Nanobody mutations against a Lar family restriction alleviation protein

Target, a bacterial restriction alleviation protein of the Lar family: MKKIKCISPDETFFIYKTAFSGYVCPVCGEAGLKERPYDDDGSPSFEMCTCGFEFGFDDSPLASKEAVNGIKENWKRWRVKVIEEAATNRESLKQLEANLRNINIRLAFDLIPVEIEKDEQDGTGQRR

Starting nanobody (VHH), numbered sequentially along the chain: EVQLVESGGGLVQAGGSLRLSCVASGITLGNHLMAWYRQPPGNERDWVATIVRTSTNYADSVKGRFTVSRDNAKNTLYLQMNSLEPEDTATYYCWDYVYDIWGQGTLVTVSS

A model of the two together, with the target as the first chain:
Amino acid sequence: MKKIKCISPDETFFIYKTAFSGYVCPVCGEAGLKERPYDDDGSPSFEMCTCGFEFGFDDSPLASKEAVNGIKENWKRWRVKVIEEAATNRESLKQLEANLRNINIRLAFDLIPVEIEKDEQDGTGQRR
Amino acid sequence: EVQLVESGGGLVQAGGSLRLSCVASGITLGNHLMAWYRQPPGNERDWVATIVRTSTNYADSVKGRFTVSRDNAKNTLYLQMNSLEPEDTATYYCWDYVYDIWGQGTLVTVSS
């Protein structure tokens, strides 16, 4: 999995690319995007992931009244919805857990998303 | 400018009750994933309870005794703690997943 840096006027964030030509949804980790979700300058693709998140719409308070300032914050708000929906079905939850590993996220035992490599590399305290 | 502020901690006898509050400012909590953690003296921070839009979860050690709730009109998260035991002695923190911010903590001391 390749991590790609994006720098918009207000925010720096990362997206992921598979070794086999697919882009990964930064919200749910699904590896089936047709287009790169954001360019190097943060410009969105306007593609909708199967999780329902539309790049350029659901991350923009200028476009969506439900959106907040901050691209990563909008991803996290949507990710909570995706987790809650998946939690009602064991197979869906297993698939989501696998997808979230594509973006370096594991679900803690209470379904709290936690970044994997940051905790190991920085030597920070564990979240439970 | 975004802050979480806990309150309601104090000294209580075993078997007693306390209600902790976590007031948010600079953000609207709404349907954020939020959690209570606690740190016993000299120990690691332990998960206590989580609230999301439609559900709550609890650590086994507090299940049936603690209740997490949210009042969106007051932008406040609560932890109702009943049947307190000396092992519940800790500094209690609230946390918001979306902004990855913590409150300052409120100390709960349960005496035998």

The site on the target comprised a helical stretch from E73 to E84 and a loop from F109 to P113. The starting nanobody met the helix with all three CDRs, while its L33, W47, T50 and W95 gathered around I112 in the target loop. Every structure and binding effect described here came from computation, and none was measured.

The first variant carried V98T in CDR3, where valine lay against target E73 and R77 and made a backbone hydrogen bond to K76. It ranked far lower than the starting baseline and had no reliable pose. Threonine is close to valine in size, so the likely cost was a hydroxyl replacing a methyl beside the carbon stems of those target side chains.

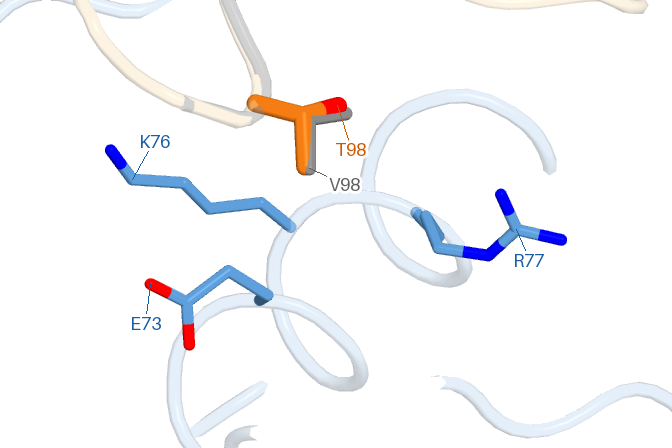
V98T overlaid on the baseline pose, with the old side chain gray, the new one orange, and target E73, K76 and R77 blue. Dashes in these pictures mark polar contacts in a single prediction; the text follows the consensus of the predictions, so the two can differ.

R53N replaced a CDR2 arginine that rested on target E84 and formed a salt bridge with it. Predicted affinity was much lower, and the nanobody could not be placed with confidence. The short, neutral asparagine presumably could not replace the charge pair.

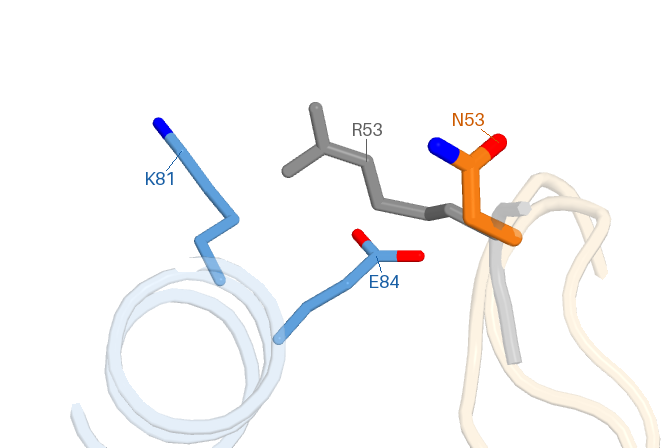
R53N overlaid on the baseline pose, near target K81 and E84.

Y97D changed a CDR3 tyrosine that touched target K76, V80 and P113, with a hydrogen bond to R79 and a backbone hydrogen bond to K76. The modelled interface deteriorated sharply, leaving no dependable pose. Despite the basic residues nearby, a negative charge apparently could not make up for the ring.

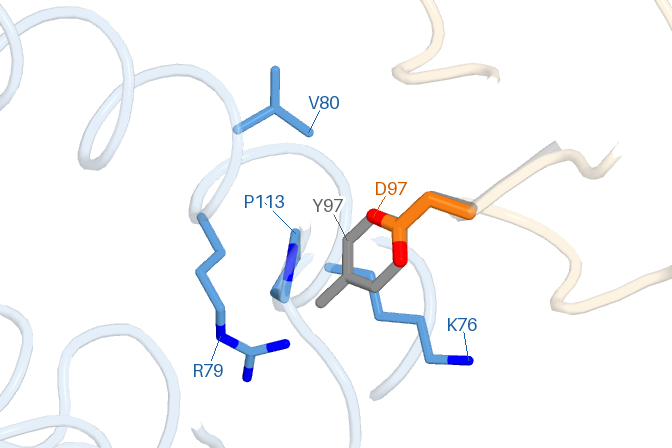
Y97D among target K76, R79, V80 and P113.

R53Y put an aromatic ring in place of the arginine paired with target E84. This variant was predicted to bind far worse, and its placement was uncertain. Together with R53N, it suggested that the position needed arginine's charge or flexible reach, and that bulk was not enough.

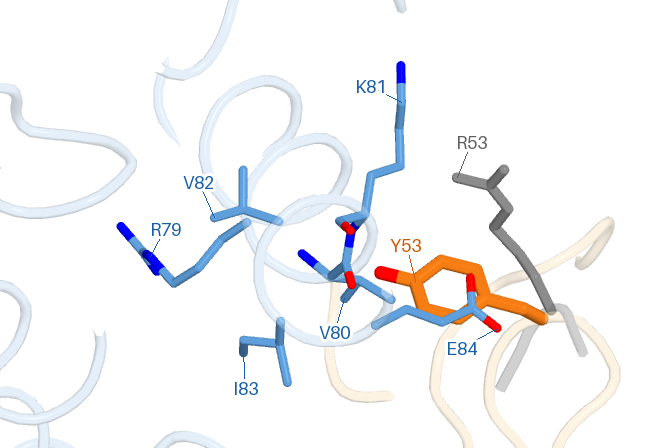
R53Y overlaid on the baseline pose, along target R79 to E84.

V98L lengthened the side chain lying against target E73 and R77. The modelled interface improved, and this variant became the baseline. Leucine kept valine's contacts and added packing against target K76, although binder H32 lost a hydrogen bond to target R77. The extra carbon probably covered more of the helix.

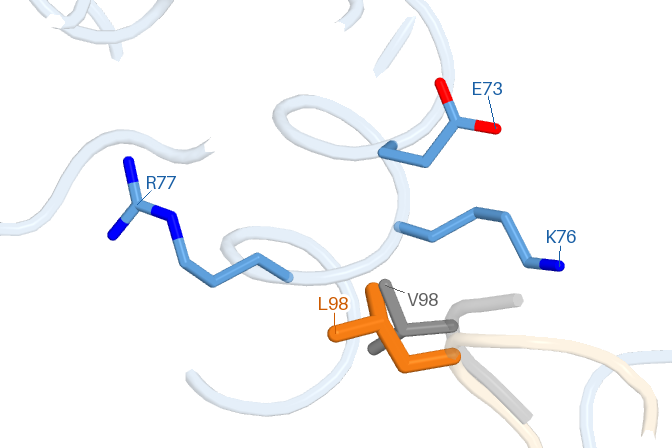
V98L beside target E73, K76 and R77.

The next variant combined L33Y, at a CDR1 leucine touching target V80 and I112, with Y97Q, at the tyrosine spanning target K76, R79, V80 and P113. It ranked far lower and gave no trustworthy pose. Crowding at position 33, loss of the ring at 97, or both could have been responsible.

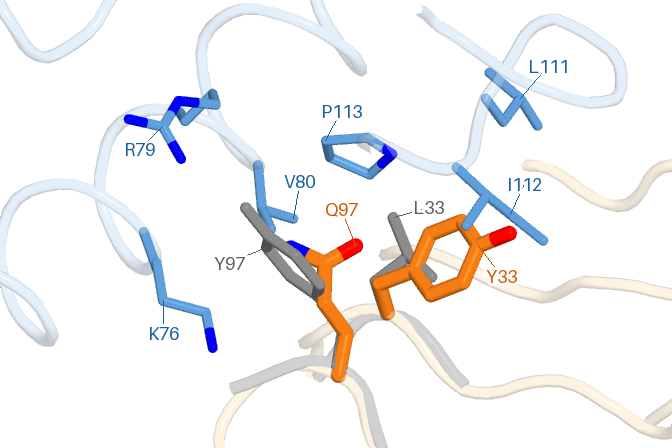
L33Y and Y97Q overlaid on the baseline pose, near target R79, V80, I112 and P113.

W95E exchanged the CDR3 tryptophan resting on target I112 for an acid. Predicted affinity fell steeply, with no clear placement of the nanobody. Glutamate was probably a poor partner for the nonpolar isoleucine.

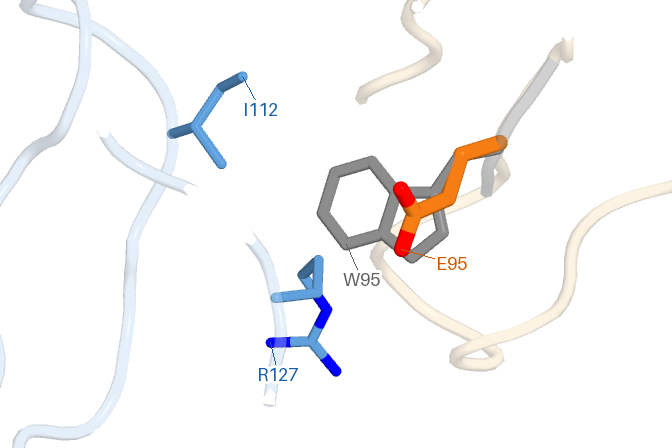
W95E overlaid on the baseline pose, near target I112 and R127.

L33I and R53N together altered the leucine against target V80 and I112 and the arginine paired with E84. The variant was predicted to bind much worse. In a shifted pose, I33 touched target V80 and P113, N53 had no lasting partner, and binder Y97 lost its hydrogen bond to target R79. R53N had been harmful alone, so the part played by L33I remained unclear.

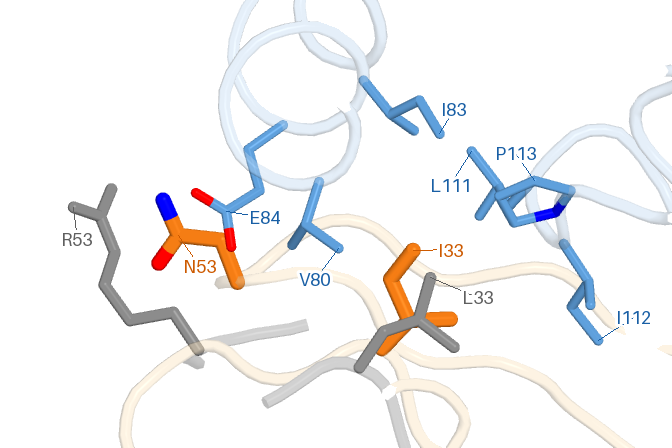
L33I and R53N near target V80, E84, I112 and P113.

Y97Q, now alone, replaced the ring against target K76, V80 and P113 with an amide. The modelled interface deteriorated badly, and no convincing pose emerged. Glutamine can form hydrogen bonds, but it likely lacked the broad, flat surface needed here.

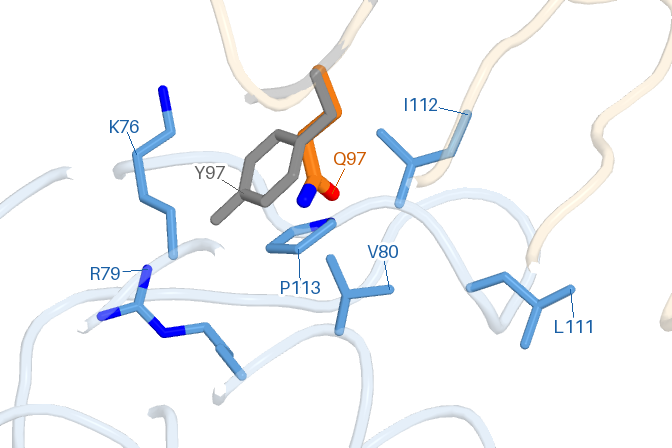
Y97Q overlaid on the baseline pose, near target K76, R79, V80 and P113.

Y97E and L98T changed the two CDR3 neighbours that covered the target helix from E73 to V80. The pair ranked far lower, without a reliable pose. This fitted the earlier polar replacements at both positions, though the two effects could not be separated.

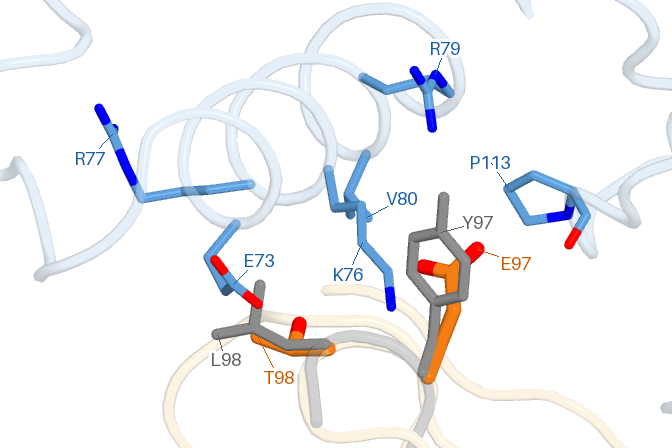
Y97E and L98T overlaid on the baseline pose, near target E73, K76, R77, R79 and V80.

G30S added a small side chain at a CDR1 position that made no consistent contact with the target. Predicted affinity was higher, and the mutation joined V98L in the baseline. Serine made no consistent contact either, so the contacts did not explain the gain. Replacing a flexible glycine may have steadied the loop.

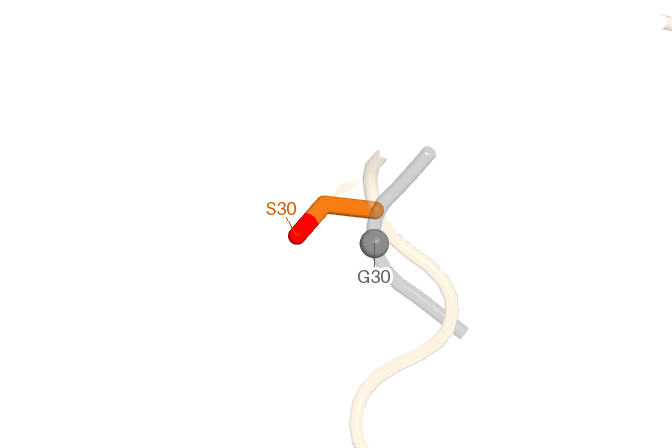
G30S, with no target residue close enough to be drawn.

L98Y placed a large ring where leucine lay across target E73, K76 and R77. The variant was predicted to bind far worse. The nanobody adopted a different pose, with Y98 against target F109, perhaps because the ring did not fit against the helix.

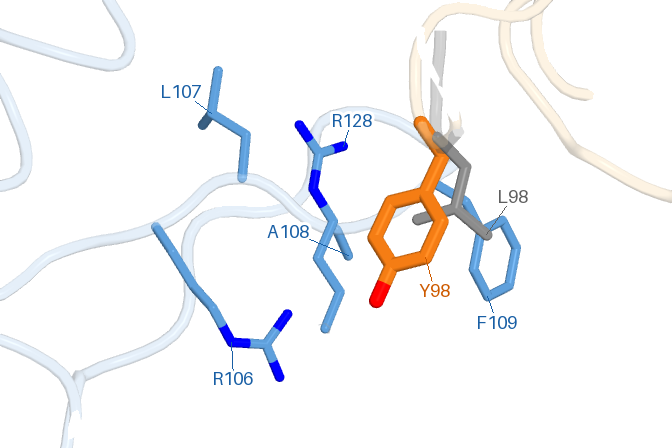
L98Y near target R106 to F109 and R128, with the baseline nanobody overlaid on the variant's pose.

L98V restored the original, shorter residue against target E73, K76 and R77. It ranked far lower than the baseline. Valine kept those contacts, but the pose shifted: binder V52 left target L111, and binder N57 lost a hydrogen bond to the backbone of target F109. The cost therefore seemed to arise at CDR2, away from the mutation.

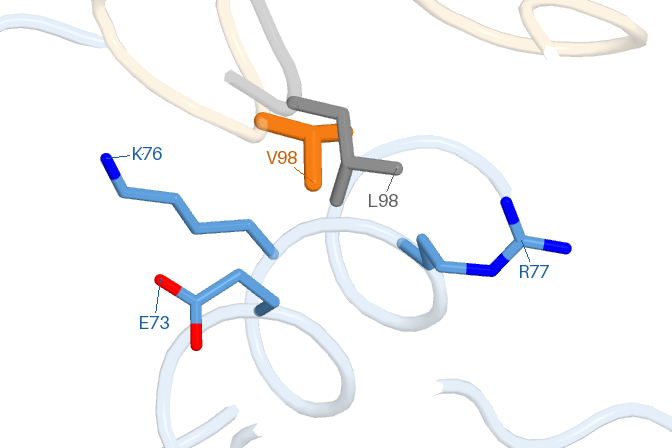
L98V beside target E73, K76 and R77.

T50S removed a methyl group from the CDR2 threonine touching target I112. Predicted affinity was lower. Serine lay against target D110 instead, as did binder W47 and N57, while W47 lost target F109 and binder V52 lost target L111. The methyl probably helped seat the nanobody on the loop's nonpolar residues.

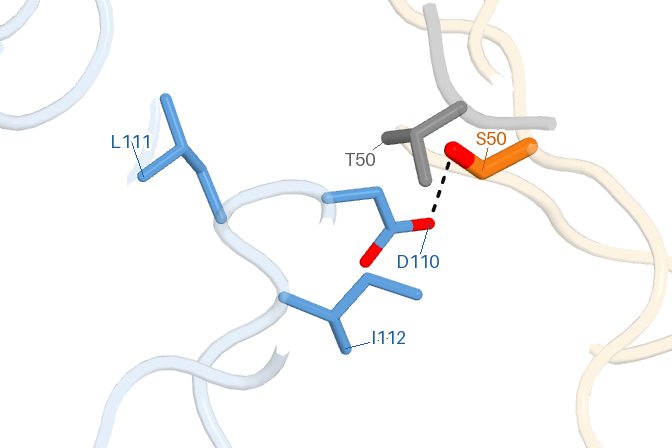
T50S beside target D110, L111 and I112.

L98K and D100Q changed the leucine across target E73, K76 and R77 and a CDR3 aspartate that only grazed K76. The modelled interface deteriorated greatly, and the pose was uncertain. Both mutations made CDR3 more positive near target K76 and R77, so repulsion was plausible, but neither was tested alone.

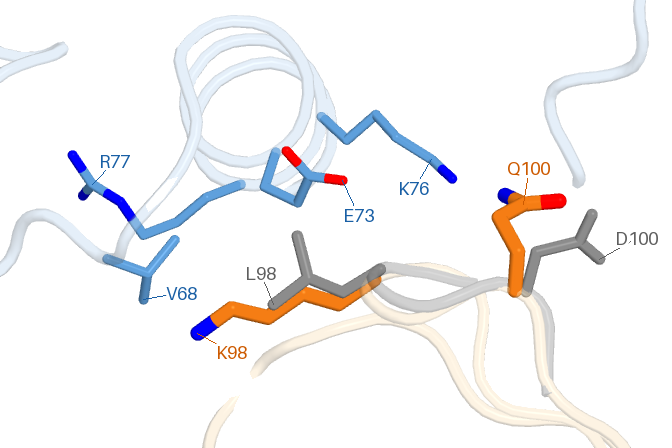
L98K and D100Q overlaid on the baseline pose, near target V68, E73, K76 and R77.

N57I replaced the CDR2 asparagine bonded to the backbone of target F109, while L98V shortened the residue against target E73, K76 and R77. The variant was predicted to bind better and became the baseline. I57 packed against target D110 and L111, binder Y37 reached target I112, and binder T50 traded its I112 contact for a hydrogen bond to the D110 backbone. Binder Y97 lost its backbone hydrogen bond to target K76. Since L98V alone had been costly on the same baseline, N57I was the likely source of the gain, perhaps through closer packing on the loop.

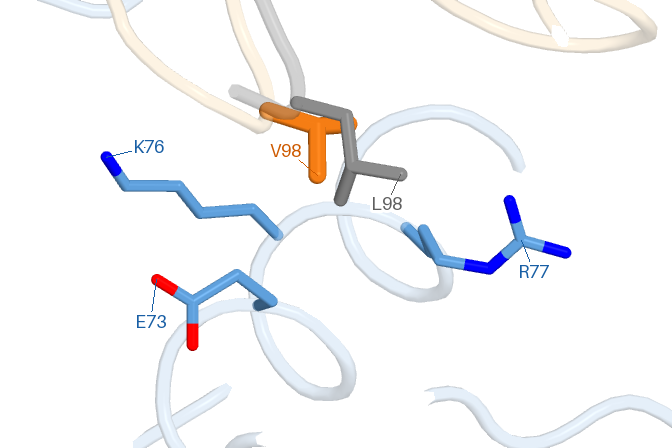
The L98V mutation of this pair, beside target E73, K76 and R77.

T50V and Y99N altered the threonine now bonded to the backbone of target D110 and a CDR3 tyrosine lying against target E73. The variant ranked far lower and could not be reliably placed. Losing either the threonine hydroxyl or the tyrosine ring might have explained this.

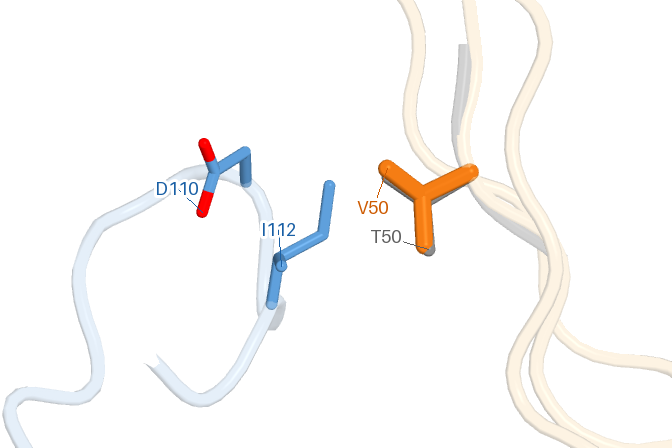
T50V overlaid on the baseline pose, near target D110 and I112.

Y97F removed only the hydroxyl from the tyrosine that touched target K76, V80 and P113 and bonded to R79. Predicted affinity was far lower. The nanobody took another pose, with F97 against target L93, K94, E97 and A108. This suggested that the hydrogen bond was needed along with the ring.

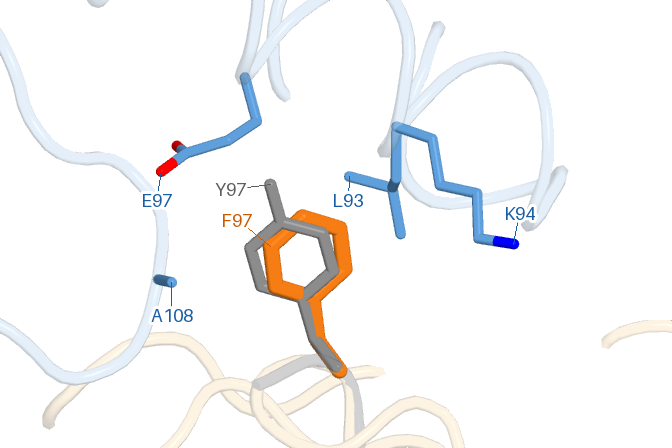
Y97F near target L93, K94, E97 and A108, with the baseline nanobody overlaid on the variant's pose.

S30Q changed the CDR1 serine that had no regular target partner, and V52T changed a CDR2 valine nestled against target I83, E84 and L111. The modelled interface deteriorated. T52 kept only E84, and binder R53 lost its packing against target V80, K81 and E84 while gaining a backbone hydrogen bond to E84. These changes pointed to polarity at position 52, though S30Q could have contributed.

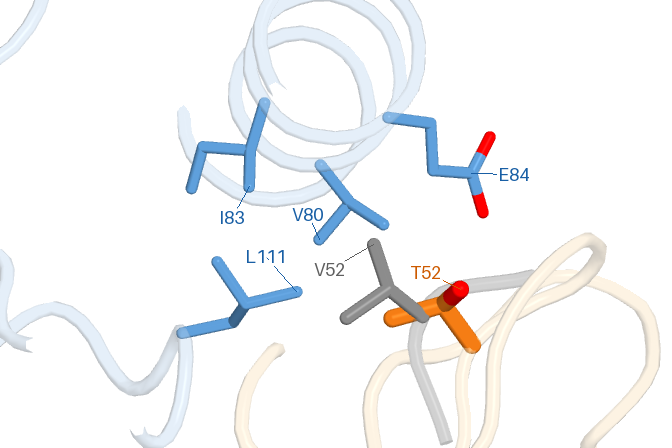
V52T among target V80, I83, E84 and L111.

The best design overall carried G30S and N57I, with position 98 back at its original valine. It ranked far higher than the starting nanobody, and its interface was predicted with confidence.

Final sequence: EVQLVESGGGLVQAGGSLRLSCVASGITLSNHLMAWYRQPPGNERDWVATIVRTSTIYADSVKGRFTVSRDNAKNTLYLQMNSLEPEDTATYYCWDYVYDIWGQGTLVTVSS

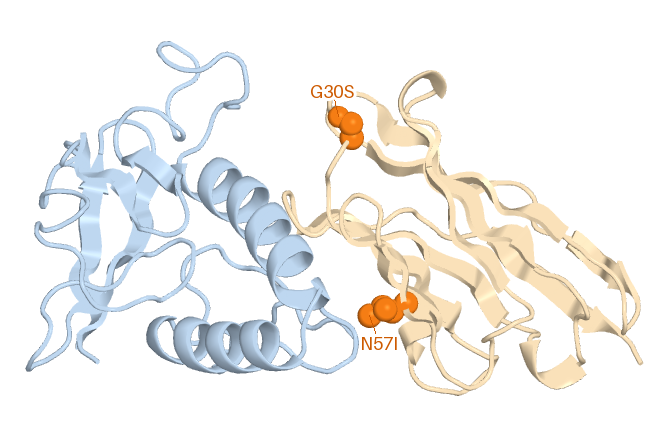
The final complex, with the target pale blue, the nanobody pale orange, and the side chains that differ from the start as orange spheres.

The predictions favored a binder that held both the helix and the loop. On the helix, they favored tyrosine at binder position 97, with its ring against target K76, V80 and P113 and its hydroxyl available to R79, and arginine at 53 to pair with target E84. Position 98 suited a modest aliphatic side chain: leucine ranked above valine alongside N57, while valine served alongside I57. Toward the target loop, the preferred binder residues were W95 against I112, I57 against D110 and L111, and T50 at the D110 backbone, with W47 and V52 supplying further packing. Serine was preferred to glycine at 30, despite having no steady contact. The changes to avoid, by these predictions, were replacing Y97 or R53, putting an acid at 95, trimming T50 to serine, and placing a polar or aromatic side chain at 98.